# Mutating a minibinder against a Streptomyces resolvase

The target is the N-terminal domain of a Streptomyces resolvase.

Target sequence: MSTARDTAVLYVCAERSPGNPGVAAERAEQEGKEFAEARNLGVVETIRDPYGEVDPQARMGWQKVRRMAVRREICTVIVRWPSAISPDHETRYTEIAALQENGVRVLFSWAPLAEGPVQ

Starting binder sequence: MSREEEKEAWRRGARELDRAIKEYRRMVDRGEGVDSPEGKLLKRILAELLQLAFRMFKEIFLA

Every structure and binding outcome here is a prediction from a model of the interface, not a measurement.

## Contacts with target Trp81, Tyr93 and Trp110

The first mutant combines R25W and L50W. Binder Arg25 lies against target Trp81 and hydrogen-bonds to Ser83, while binder Leu50 rests on target Pro82, Tyr93 and Phe108. Computed binding goes down, so the starting design remains the running best. No reliable pose emerges. Two bulky indoles may be hard to fit, but neither can be blamed alone.

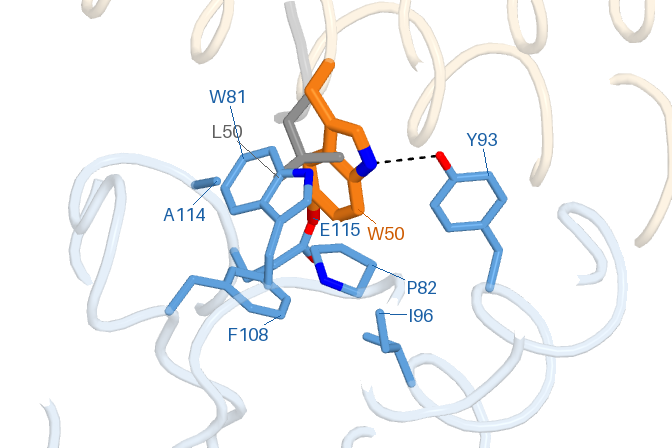
L50W among target residues including Pro82, Tyr93 and Phe108, with the old side chain gray, the new one orange and the target's residues blue. Here and below, any dashes link polar atoms that lie close in one sampled model; a bond that most other predictions lack is treated as absent in the text.

F57H and F61T replace two phenylalanines on the binder's second helix. Both touch target Glu90, and Phe57 also meets target Tyr93 and Thr94. This mutant ranks worse and cannot be placed with confidence. The more polar replacements probably give up useful nonpolar packing.

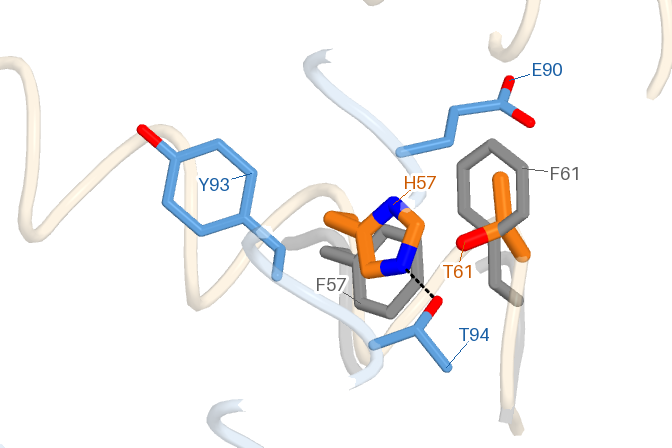
F57H and F61T beside target Glu90, Tyr93 and Thr94.

R25Q changes only the arginine that reaches target Trp81 and Ser83. Computed binding falls, and the pose is uncertain. In this setting, the shorter, neutral glutamine may be unable to replace arginine's contacts.

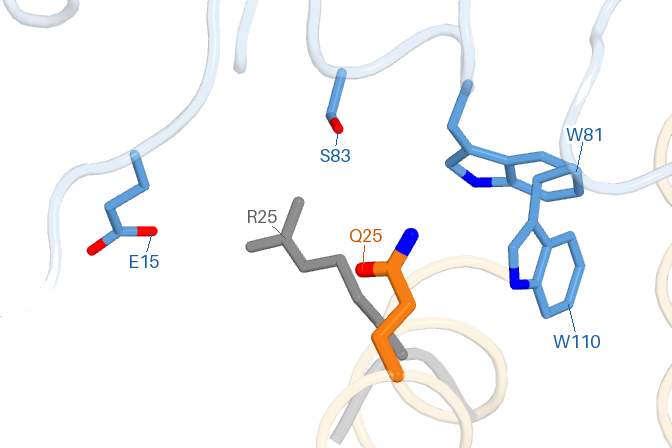
R25Q with target Trp81, Ser83 and Trp110.

V28E alters a first-helix valine that only grazes target Arg27, Arg80 and Trp81. The mutant ranks better and becomes the running best. Glu28 hydrogen-bonds to target Trp110, plausibly supplying a polar anchor that valine cannot. The pose also shifts: binder Asp18 gains a hydrogen bond to target His89, while binder Ile21 and Tyr24 leave target Trp81 and binder Arg25 loses its bond to target Ser83.

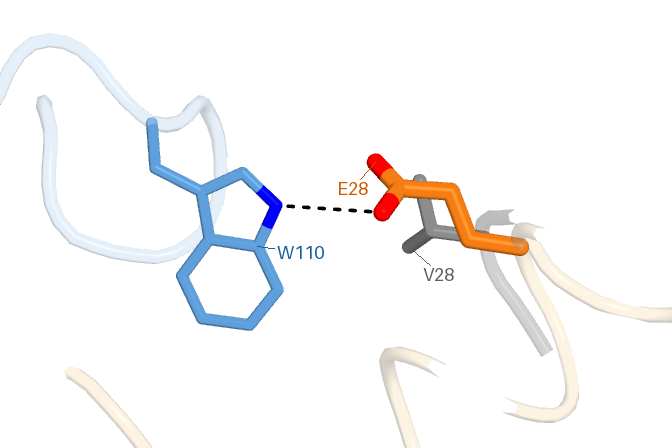
V28E beside target Trp110, with the old binder laid onto the new pose.

## Along the two binder helices

With Glu28 carried forward, F57R and F61I change the phenylalanine pair that covers target Glu90, Tyr93 and Thr94. Computed binding drops sharply, leaving no dependable pose. Although arginine could in principle pair with target Glu90, this patch seems to prefer broad aromatic surfaces.

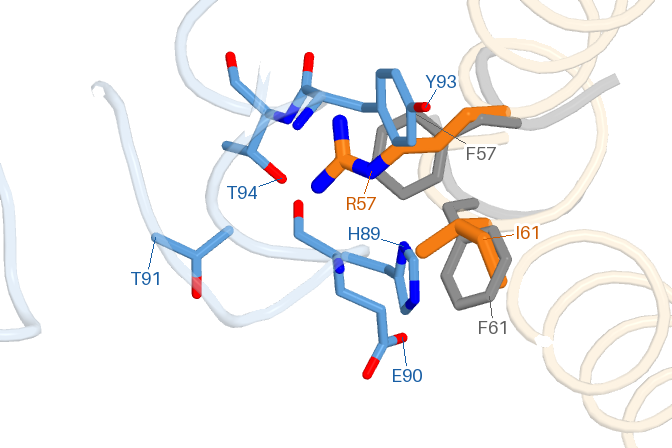
F57R and F61I near target Glu90, Tyr93 and Thr94, with the mutant laid onto the earlier design's pose.

Next come W10S and R25I. Binder Trp10 leans on target His89 and Tyr93, and binder Arg25 on target Trp81 and Trp110. The pair ranks worse than the running best. In a shifted pose, Ser10 hydrogen-bonds to target His89 and Ile25 keeps both tryptophan contacts, but binder Glu28 comes close to target Glu31. Lost aromatic packing and repulsion between the acids may both contribute.

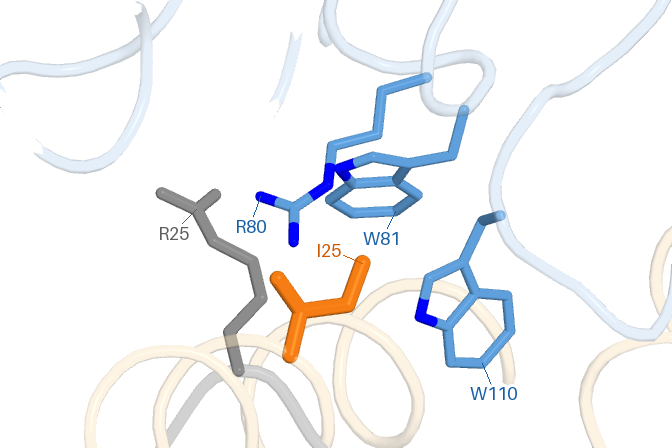
R25I with target Arg80, Trp81 and Trp110, the old binder laid onto the new pose.

Q51N shortens a glutamine that skims target Gly116 and Pro117, and the accompanying F61R replaces a ring resting on target Glu90. The result ranks far worse. With no trustworthy pose the cause is unclear, though every mutant that removes Phe61 has fared poorly, always alongside another mutation.

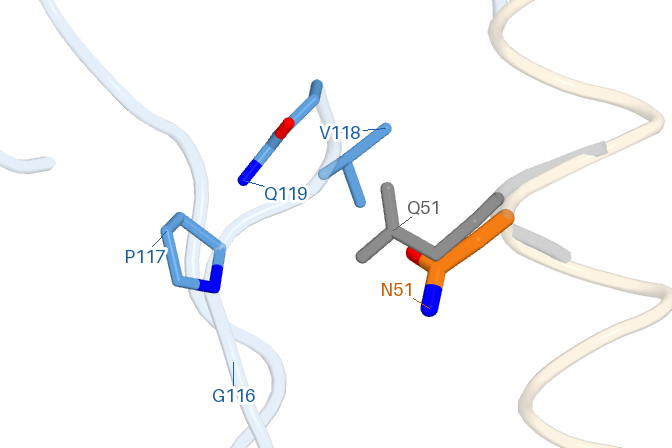
Q51N near target Gly116, Pro117, Val118 and Gln119, with the mutant laid onto the earlier design's pose.

I21S puts a small hydroxyl side chain in place of an isoleucine that now lies against target Trp110. Computed binding goes down steeply, and the model finds no convincing placement. This version of the interface may depend on isoleucine's nonpolar bulk.

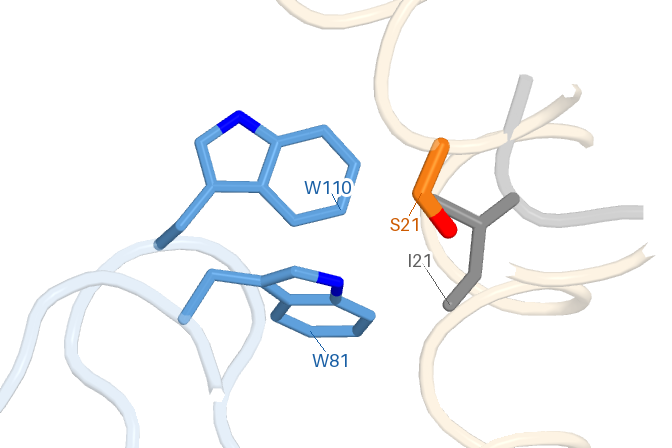
I21S beside target Trp81 and Trp110.

## Around target Trp81 and the Trp110 loop

R25Q is now paired with L50N. In the running best, Arg25 touches target Trp81 and Trp110, and binder Leu50 touches target Tyr93, Phe108 and Leu113. Computed binding goes up greatly, and both mutations join the running best. The pose shifts, with Gln25 against target Trp110 and Asn50 against target Trp81 and Tyr93, hydrogen-bonding to the tyrosine. Binder Lys43 also gains a hydrogen bond to the backbone of target Trp110. Since R25Q alone hurt the starting design, the amide of Asn50 is the likelier source of the gain, although this mutant does not isolate it.

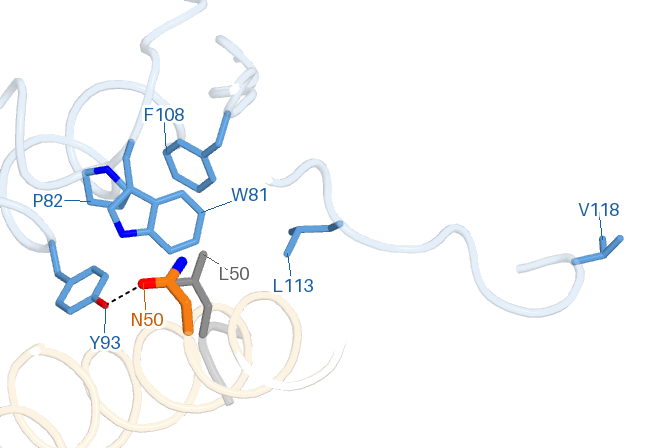
L50N among target Trp81, Pro82, Tyr93, Phe108 and Leu113.

A47K and N50S change an alanine touching target Ala111 and the asparagine bonded to target Tyr93. This combination ranks far worse. Lys47 and Ser50 make only glancing contact around target Leu113, the tyrosine bond is gone, and binder Lys43 loses its backbone bond. Serine is probably too short, and lysine may be too large to sit against the loop.

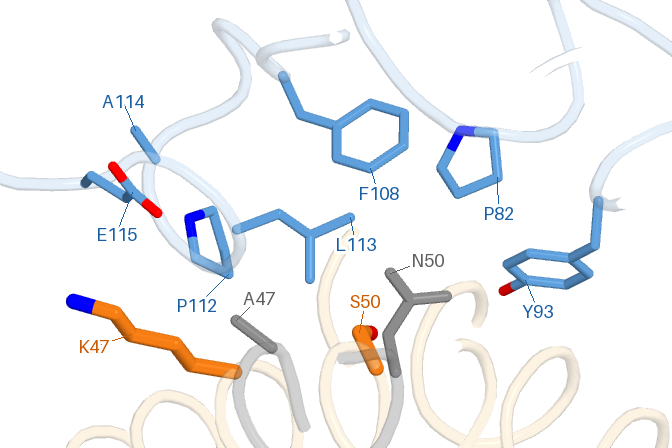
N50S and A47K with target Tyr93, Pro112, Leu113 and Glu115.

E28A removes the carboxylate that hydrogen-bonds to target Trp110. A large fall in computed binding follows. Ala28 makes no lasting target contact, binder Gln25 moves from target Trp110 to Trp81, and binder Asn50 loses its packing against both aromatic partners. Glu28 therefore seems to hold neighbouring contacts in register as well as making its own.

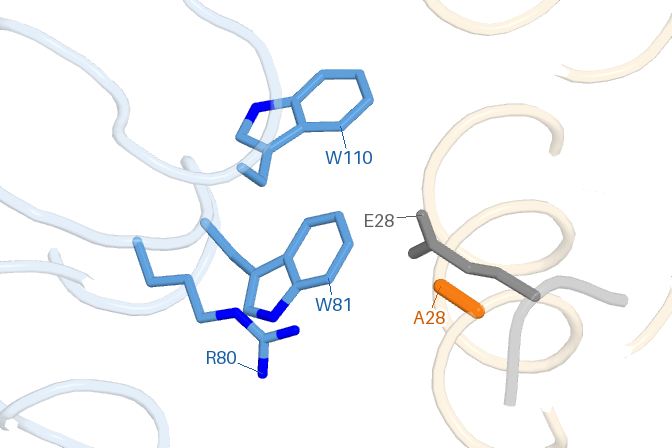
E28A near target Arg80, Trp81 and Trp110.

## Target His89 and the Trp110 backbone

A14L and R15T alter adjacent first-helix residues: Ala14 sits against target His89, which binder Arg15 only brushes. The mutant ranks worse. Leu14 reaches target Tyr93 as well as His89, and Thr15 stays peripheral, but binder Asn50 stops packing against that tyrosine and binder Lys58 loses its hydrogen bond to target Gln100. Added bulk may disturb the second helix's fit, though the loss of arginine could also matter.

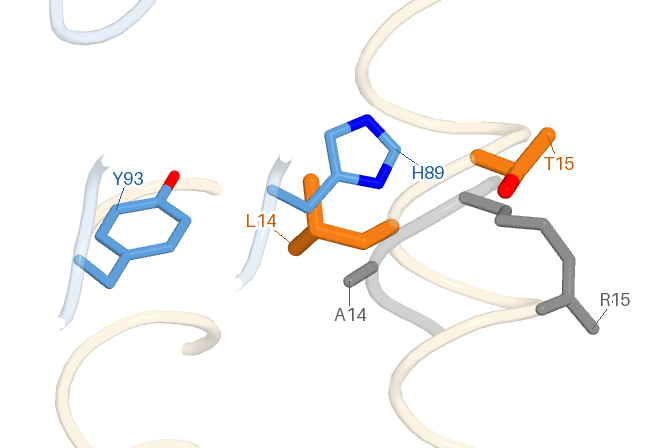
A14L and R15T beside target His89 and Tyr93.

K43R swaps one positive side chain for another, where lysine bonds to the backbone of target Trp110 and lies against Trp110 and Ala111. Computed binding goes far down. Arg43 keeps the Trp110 contacts but not the one with Ala111, and binder Glu28 gains a salt bridge to target Arg80. Binder Asn50 and Gln51 lose packing against target Tyr93 and Leu113, respectively. The wider guanidinium may fit poorly, but these changes hardly explain so large a drop.

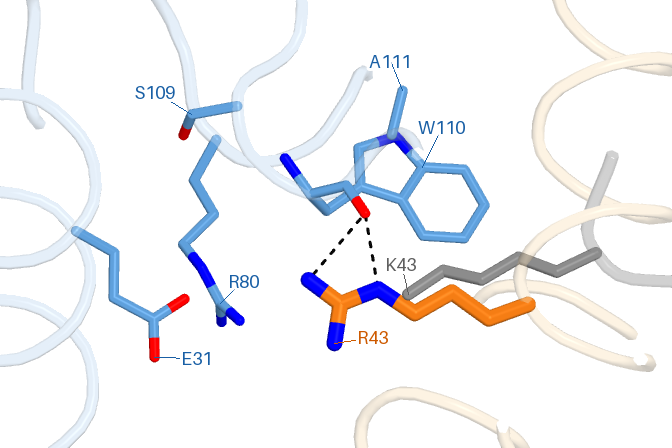
K43R with target Arg80, Ser109, Trp110 and Ala111.

## The aromatic centre of the interface

I21S comes together with A53M. Binder Ile21 now contacts target Trp81 and Trp110, while binder Ala53 scarcely reaches target Tyr93. The mutant ranks better and takes over as the running best. Ser21 keeps both tryptophan contacts and adds a hydrogen bond to Trp81, while Met53 remains marginal. Binder Leu46 and Ala47 gain packing against target Trp110 and Leu113, respectively. Serine's different showing here may reflect the pose adopted with Gln25 and Asn50, or help from Met53; the two cannot be separated.

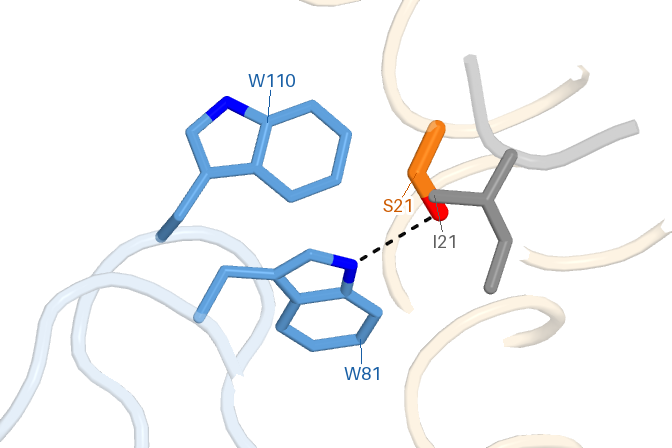
I21S with target Trp81 and Trp110.

N50L restores the original leucine in place of an asparagine that touches target Trp81 and Pro82 and bonds to Tyr93. Computed binding declines sharply. Leu50 packs against target Pro82, Tyr93 and Phe108 but cannot make the hydrogen bond, and binder Lys58 loses its bond to target Gln100. This single mutation isolates the value of Asn50, suggesting that a well-placed amide suits this largely aromatic site better than hydrophobic bulk.

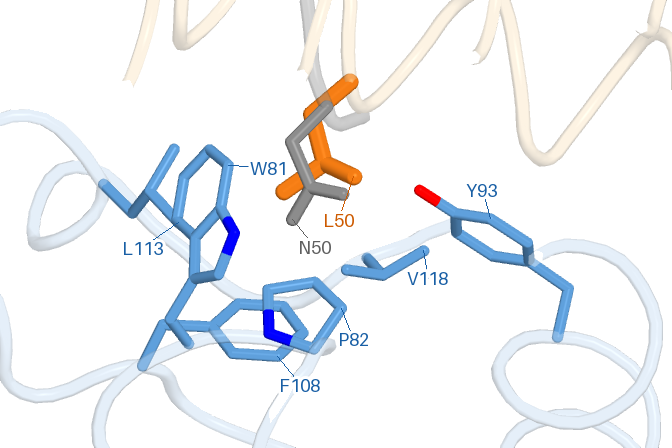
N50L among target Trp81, Pro82, Tyr93 and Phe108.

A47Q lengthens an alanine nestled against target Ala111, Pro112 and Leu113. It ranks worse and is not kept. Gln47 reaches target Trp81 and retains Ala111 and Pro112, but loses Leu113. As with lysine here, a long side chain may prevent a close fit to the loop.

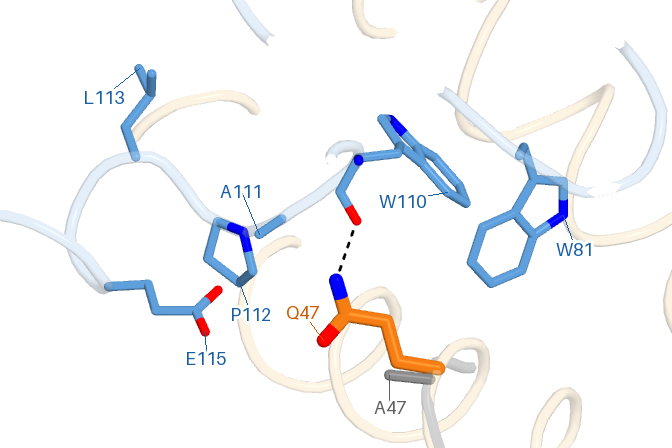
A47Q beside target Trp81, Ala111, Pro112 and Leu113.

## The whole interface

The best design overall carries I21S, R25Q, V28E, L50N and A53M. It ranks far better than the start and has a confidently predicted interface.

Final binder sequence: MSREEEKEAWRRGARELDRASKEYQRMEDRGEGVDSPEGKLLKRILAELNQLMFRMFKEIFLA

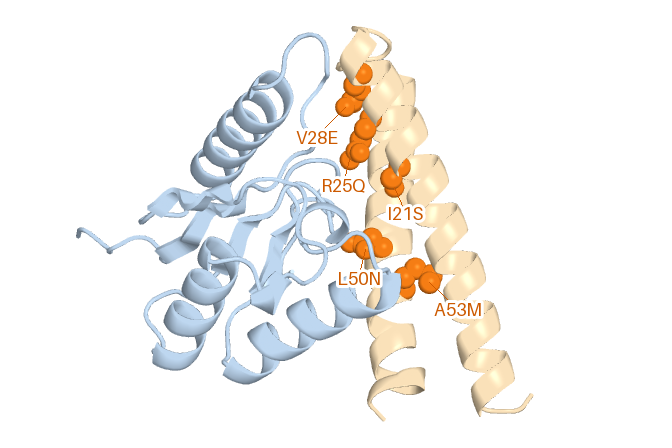
The whole final complex, with the target pale blue, the binder pale orange and the side chains that differ from the start as orange spheres.

The predictions favor a binder that offers hydrogen bonds to this target's aromatic residues. The clearest cases are Glu28 with target Trp110 and Asn50 with target Tyr93, each supported by a single mutation. Against the target's Trp110 loop, they prefer lysine to arginine at binder position 43 and a small alanine at 47. Binder Ser21 and Gln25 suit the target's tryptophans in the final context, but each lowers computed binding when introduced alone earlier.

Along the target helix from His89 to Gln100, the favored design keeps aromatic packing from binder Trp10, Phe54, Phe57 and Phe61, with salt bridges from binder Arg11 and Asp18 to target Glu90 and Arg92, though none of these is tested singly. The predictions argue against stripping those rings, lengthening position 47, or trading the polar groups at 28 and 50 for nonpolar side chains.